# Fitting a helical minibinder to a bacterial antidote protein

The site on this bacterial addiction module antidote protein poses a mixed chemical problem. Tyrosine, leucine and alanine side chains lie beside amides and charged groups, so a binder must cover nonpolar surface while compensating polar groups for the water they lose. All structures and effects described here are predictions, with no binding measurements behind them.

Target sequence: MTNKKTTKKVPSCVDYQSTLLKRLKDRDYAVEYLNAAIEESFKGDGESQKLFLNALKNVAEAQGTMSDLAKRAHVRRESLYRILSENGNPELSSLASLLHAMGFCLSIR

Starting binder, 68 residues: SYLLIRAAPYISFALAAGFDSRKMELAAEAAYEFDENPTEETERRLRRRLNEFIAEFRRWQREQARRQ

Predicted starting complex, target first:
Amino acid sequence: MTNKKTTKKVPSCVDYQSTLLKRLKDRDYAVEYLNAAIEESFKGDGESQKLFLNALKNVAEAQGTMSDLAKRAHVRRESLYRILSENGNPELSSLASLLHAMGFCLSIR
Amino acid sequence: SYLLIRAAPYISFALAAGFDSRKMELAAEAAYEFDENPTEETERRLRRRLNEFIAEFRRWQREQARRQ
Repeated sequence: MTNKKTTKKVPSCVDYQSTLLKRLKDRDYAVEYLNAAIEESFKGDGESQKLFLNALKNVAEAQGTMSDLAKRAHVRRESLYRILSENGNPELSSLASLLHAMGFCLSIR
Repeated sequence: SYLLIRAAPYISFALAAGFDSRKMELAAEAAYEFDENPTEETERRLRRRLNEFIAEFRRWQREQARRQ
């Protein structure tokens, strides 16, 4: 008695993640994505800043390797991983340097 | 659309955090369906699934924070 449906291509969350990383290579999409993430982070409690850091990690991964990014940002690779980790809490200067290395800047609207 | 863009950070973050729920899978499925066929029906389904998933995920986050 095995009644597992022959599932056609029902996208999993893993498939969704792969599609997201491909879309994030488009700079305009990446900007919209990061802005949505930071907006949602400000709506939440203390756990919400992790949403933005994870989004930033995804954009960094879509742009290339963490080793290349660390070189452009003039930081050690280990420091980059710590900044972007679940428990990361980068100083504003560190975040600004990272964003500049990624081709972005912060603005207030 | 804004709905797809706003869904992406939550689904990705929940996945990275180790959250695993049926509501998250349904939200991802609804996002794919809307992306492939944007209609009022697929938009309403995505909005509903996304809202249900986000509410569950935020409760889960508060529970994790309390236990640490």

The binder's first helix lies against the target's helices, while its second meets the stretch nearer the amino terminus. Every mutation is in the binder, and each candidate is made from the running best, initially the starting design.

## The first and second helices

Ile5 to Gln with Ala28 to Tyr is predicted to weaken binding. Ile5 rests against target Tyr29 and Glu32, whereas glutamine finds no stable partner. Tyr28 presses on target Cys13 and Tyr16, which alanine only grazes, but the binder shifts and its Tyr32 loses hydrogen bonds to target Asp15 and Thr19. Lost nonpolar contact or added bulk could be responsible.

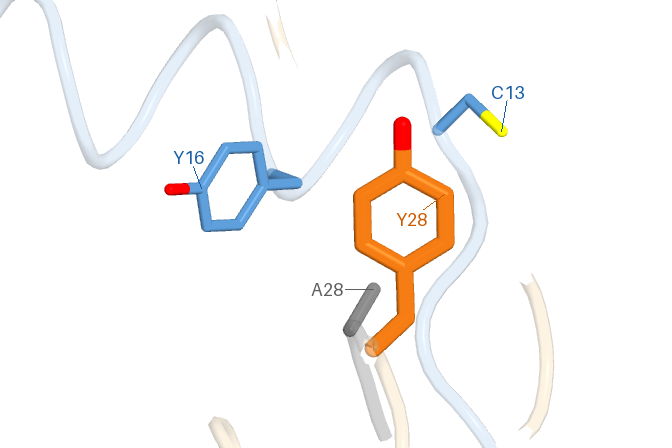
Ala28 to Tyr, with the old side chain gray, the new one orange and target Cys13 and Tyr16 blue. Only one of the repeated predictions is pictured each time, with dashes for its possible hydrogen bonds; the text counts only contacts that most of the models share.

Pairing Ala8 to Val with Glu25 to Trp is predicted to weaken binding. Ala8 fits among target Tyr16, Leu20 and Tyr33, and valine retains only Tyr33, perhaps because its branch needs more room. Trp25 covers target Pro11 through Cys13 but gives up glutamate's hydrogen bond to the backbone there. Binder Tyr10 also loses its hydrogen bond to target Glu40.

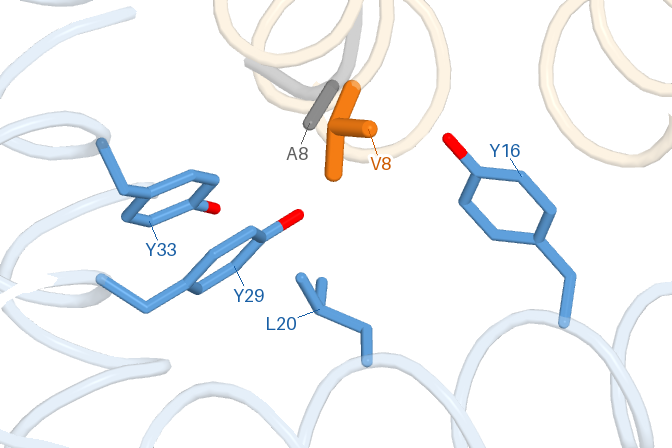
Ala8 to Val among target Tyr16, Leu20, Tyr29 and Tyr33.

For Tyr10 to Phe with Glu25 to Asp, the prediction is weaker binding. Phenylalanine still lies against target Glu40 and Leu51 but lacks the hydroxyl that bonds to Glu40. The shorter Asp25 keeps the backbone hydrogen bond to target Cys13 without the packing, and binder Asp35 loses its salt bridge to target Arg23. Either mutation may contribute.

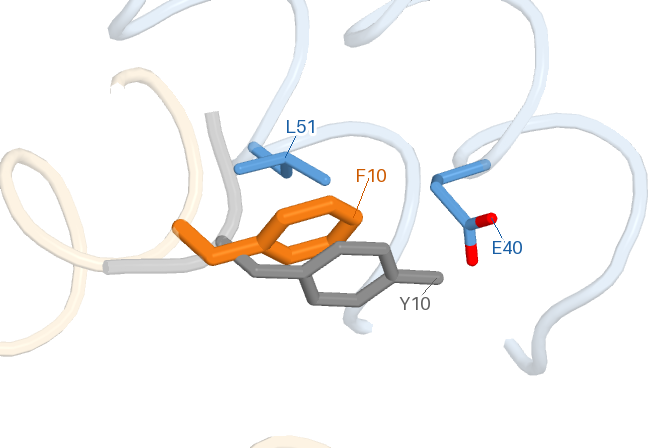
Tyr10 to Phe beside target Glu40 and Leu51.

Glu29 to Tyr with Tyr32 to Phe is predicted to strengthen binding, and this candidate becomes the running best. Position 29 moves its contact from target Val10 to Pro11, and proline is often a good partner for an aromatic ring. Phe32 still meets target Pro11, Asp15 and Tyr16 but gives up hydrogen bonds to the target's backbone and Thr19. Those bonds appear dispensable, though neither mutation can be credited alone.

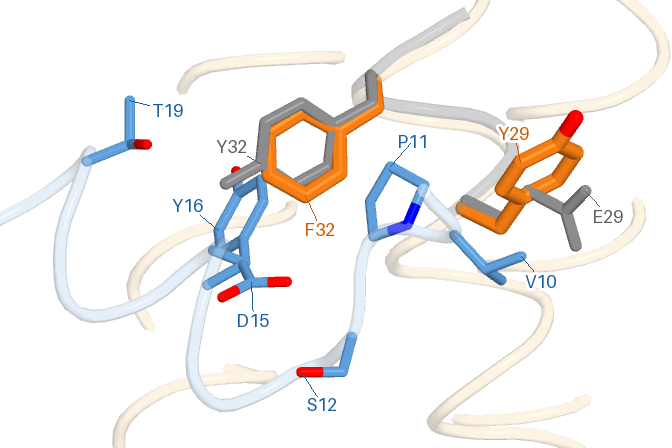
Tyr32 to Phe and Glu29 to Tyr near target Val10, Pro11, Asp15, Tyr16 and Thr19.

Together, Pro9 to Val and Phe13 to His are predicted to strengthen binding, and both are carried forward. Valine keeps proline's contacts with target Tyr33, Ala37 and Leu51, and restores a backbone amide hydrogen that may steady the helix. His13 stays against target Lys50 and Leu51 but here leaves Asn54. Its smaller, more polar ring may suit this partly polar patch.

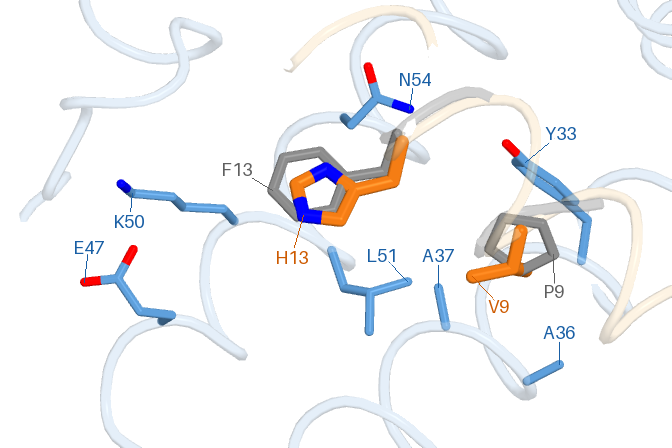
Pro9 to Val and Phe13 to His facing target Tyr33, Ala37, Lys50, Leu51 and Asn54.

On its own, Met24 to Ile is predicted to strengthen binding and joins the running best. Methionine lies against target Cys13, which isoleucine hardly reaches. Target Tyr16 gains contact with binder Ala28 while losing Ala31 and Phe32. The second helix may settle differently, but the contacts do not explain the gain.

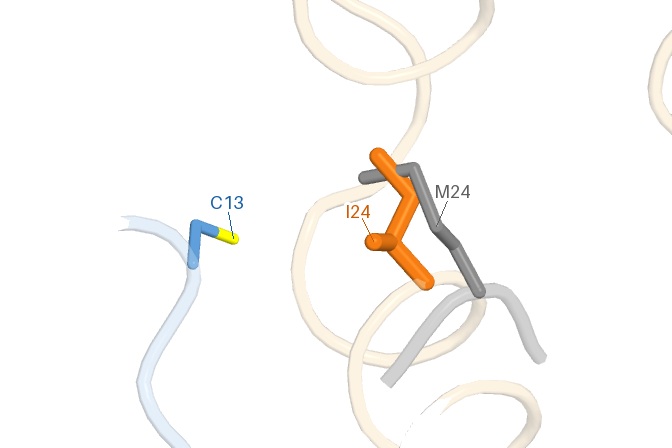
Met24 to Ile beside target Cys13.

## The acidic patch and the amino-terminal loop

Tyr10 to Ala with Tyr29 to Lys is predicted to weaken binding greatly. Alanine loses tyrosine's hydrogen bond to target Glu40 and its packing against Glu40 and Leu51, and binder Tyr2 also lets go of that glutamate. Lys29 makes fuller contact with target Pro11 than tyrosine now does, so the truncation at position 10 is the likelier cause.

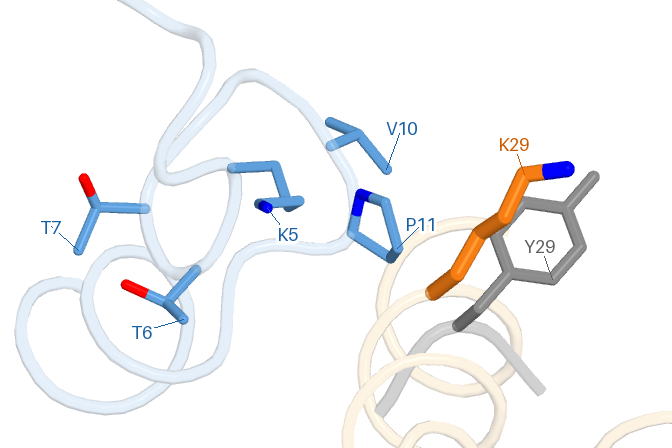
Tyr29 to Lys near target Lys5, Thr6, Thr7, Val10 and Pro11.

Phe32 to Gln leaves predicted binding about the same, and phenylalanine stays. In the running best, the ring no longer has a lasting target contact, and glutamine finds none either, which may explain the indifference to such different chemistry.

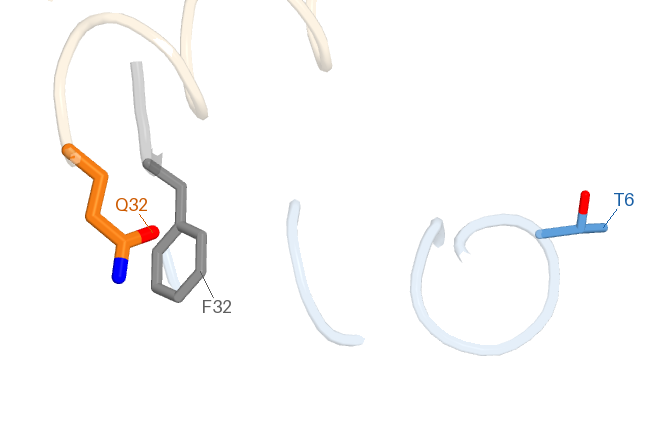
Phe32 to Gln with target Thr6.

Combining Arg6 to His with Tyr10 to Arg makes little difference to predicted binding, and neither is kept. His6 gives up a salt bridge to target Glu40 but hydrogen-bonds to Glu39 and Glu40, and removes a positive charge near target Lys43. Arg10 preserves packing against target Glu40 and Leu51 while forming salt bridges with Glu40 and Asp45. A long side chain with a hydrogen-donating tip seems able to replace tyrosine in this pairing.

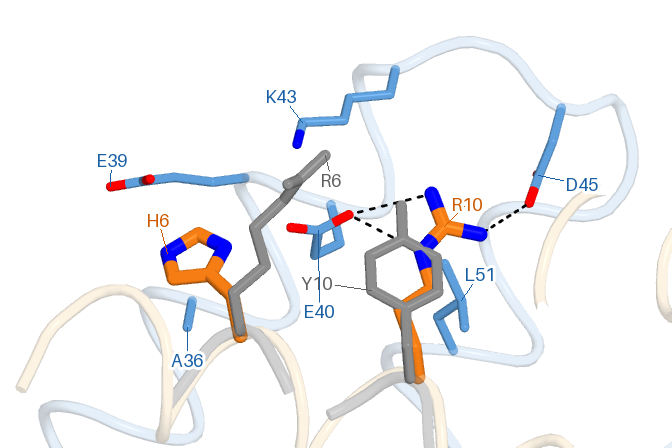
Tyr10 to Arg and Arg6 to His around target Glu39, Glu40, Lys43, Asp45 and Leu51.

## The nonpolar center and its flanks

Val9 to Phe with Asp35 to Trp is predicted to weaken binding. Phe9 adds target Ala36 and Glu40 to valine's contacts, but binder Arg6 stops packing against that glutamate. Trp35 exchanges a salt bridge with target Arg23 for a glancing touch on Thr19. Crowding at the center, the lost charge pair or both may outweigh the added contact.

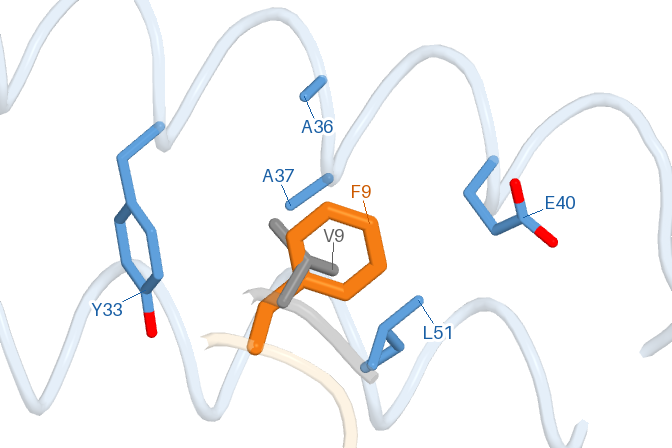
Val9 to Phe among target Tyr33, Ala36, Ala37, Glu40 and Leu51.

In the third helix, Arg62 to Trp is predicted to weaken binding. Arginine only brushes target Asp45, and tryptophan makes no persistent contact. Longer-range attraction to the acidic surface might be lost, but direct contacts explain little.

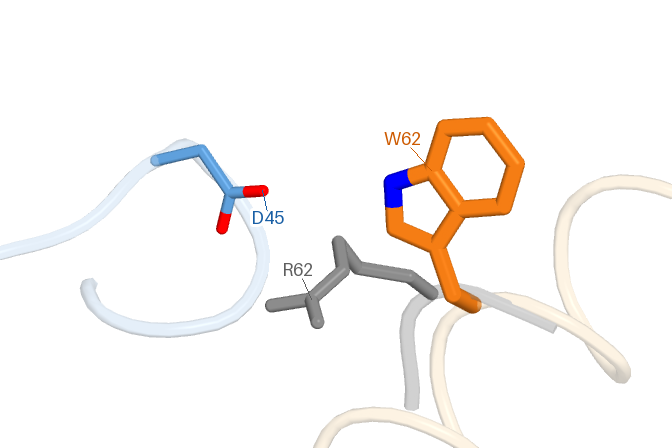
Arg62 to Trp near target Asp45.

With Glu25 to Asn and Arg58 to Met, predicted binding is essentially unchanged, and the running best stands. Asn25 trades packing against target Cys13 for a hydrogen bond to its backbone and contact with target Ser12. Met58 replaces a salt bridge to target Asp45 and a hydrogen bond to Ser48 with packing against Glu47 and Ser48. The exchanges may balance, or simply matter little.

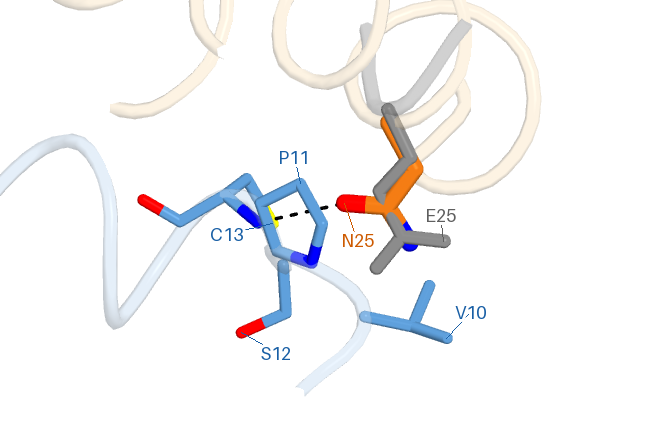
Glu25 to Asn beside target Val10, Pro11, Ser12 and Cys13.

Glu25 to Gln with Gln61 to Glu is predicted to leave binding much as it is, and is not adopted. Gln25 rests on target Cys13 as glutamate does, suggesting that this contact needs no charge. Glu61 leaves target Glu47, possibly through repulsion, and only skims Lys50.

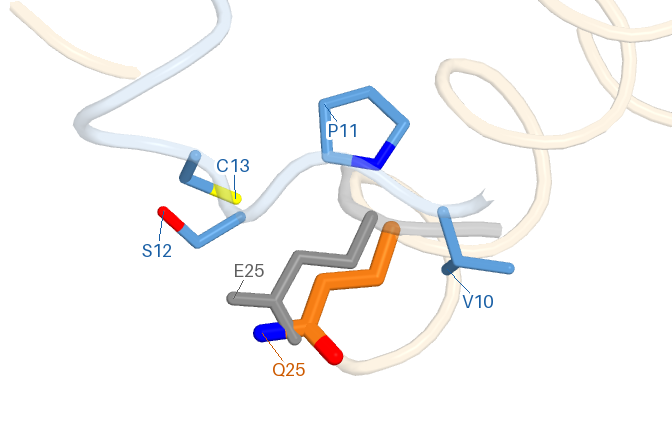
Glu25 to Gln alongside the target stretch from Val10 to Cys13.

Predicted binding holds about level with Ile5 to Val and Arg58 to Met, and neither carries forward. Valine keeps isoleucine's contacts with target Glu32 and Tyr33 and adds target Tyr29 and Ala36, so a smaller branched side chain appears adequate. Met58 loses arginine's links to target Asp45 and Ser48, this time without replacement.

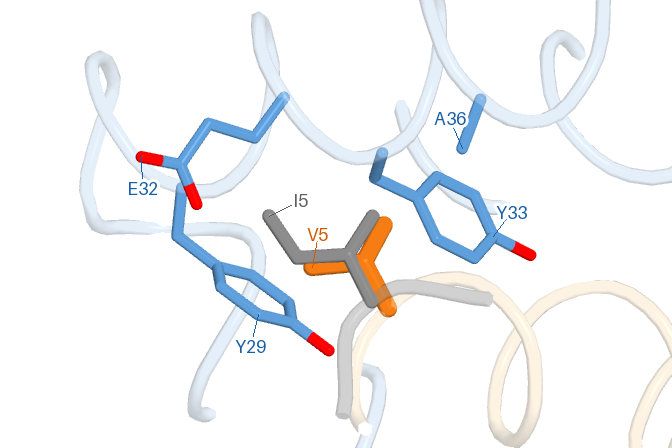
Ile5 to Val among target Tyr29, Glu32, Tyr33 and Ala36.

Arg6 to Leu with Ala28 to Met has no clear effect on predicted binding, leaving the running best in place. Leucine still touches target Glu40, shedding both the salt bridge and the like-charge approach to target Lys43. Met28 keeps alanine's contact with target Tyr16 and extends to target Pro11 and Ser12. Gains and losses may cancel.

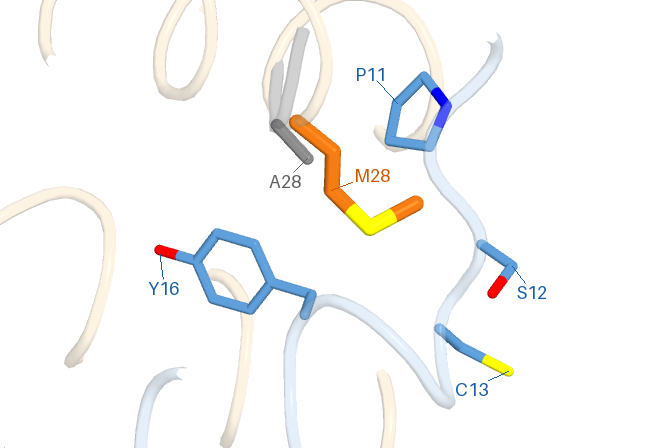
Ala28 to Met near target Pro11, Ser12, Cys13 and Tyr16.

## The amide cluster and the third helix

Ser12 to Asn with Gln61 to Asn is predicted to weaken binding sharply. Binder Ser12 hydrogen-bonds to target Gln17, Asn54 and Asn58. Its replacement keeps the bonds to the asparagines but loses Gln17 and presses against target Leu20. Asn61 loses contact with target Glu47, but so does Glu61 in an earlier candidate without evident cost, which points to a poor fit at position 12.

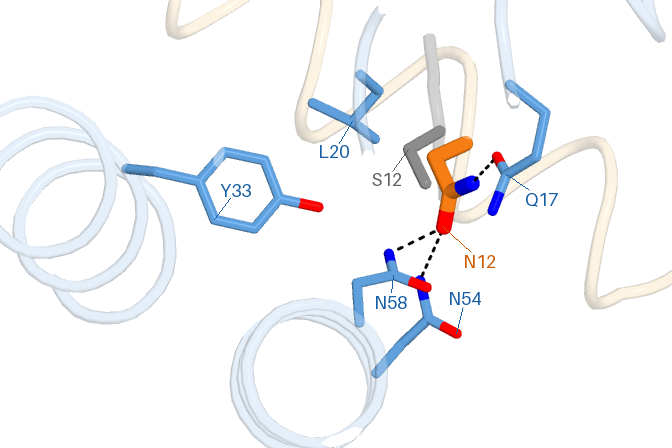
Ser12 to Asn among target Gln17, Leu20, Tyr33, Asn54 and Asn58.

Arg58 to Leu is predicted to keep binding about the same and is not retained. Leucine abandons the salt bridge to target Asp45 and the hydrogen bond to Ser48 and gains no steady partner. As the methionine candidates also suggest, these polar links seem to add little, perhaps because water competes for them.

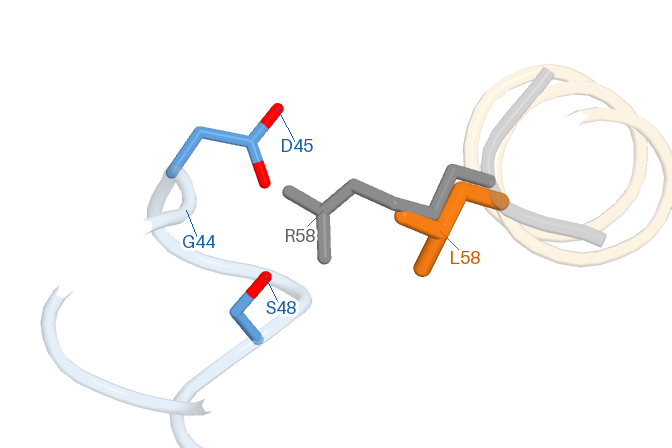
Arg58 to Leu near target Gly44, Asp45 and Ser48.

## The whole interface

The overall best design carries Pro9 to Val, Phe13 to His, Met24 to Ile, Glu29 to Tyr and Tyr32 to Phe. It is predicted to bind far more strongly than the start, and its interface is modelled with confidence.

Final binder: SYLLIRAAVYISHALAAGFDSRKIELAAYAAFEFDENPTEETERRLRRRLNEFIAEFRRWQREQARRQ

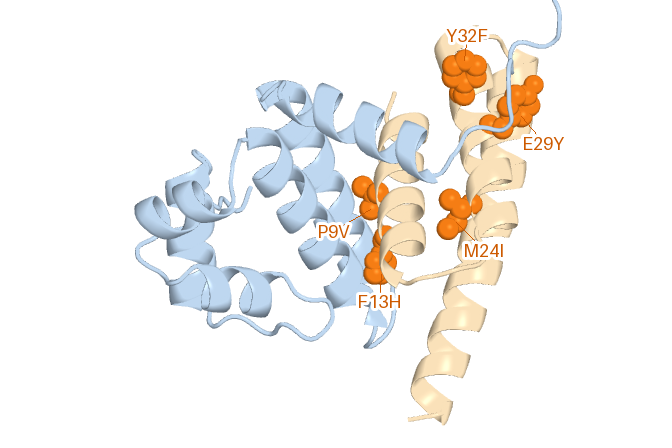
The final complex, with the target pale blue, the binder pale orange and side chains that differ from the start as orange spheres.

The predictions favor an interface carried by the binder's first helix. Compact nonpolar side chains suit the surface around target Tyr33: isoleucine or valine at binder position 5, alanine at 8 and valine at 9. Position 10 favors tyrosine, or arginine alongside His6, to cover target Leu51 while bonding to Glu40. A small serine at 12 fits the target's amide cluster, and histidine at 13 suits the edge by target Lys50.

On the second helix, the predictions favor Ile24 and the Tyr29 and Phe32 pair, although direct contacts say little about why, with Asp35 retained opposite target Arg23. Arginine is preferred over tryptophan at 62, while positions 6, 32 and 58 tolerate varied chemistry and 25 accepts amides. The changes to avoid, inferred from paired mutations, are enlarging positions 8 or 12, placing aromatic rings at 9, 28 or 35, making position 5 polar, and removing the polar tip at 10.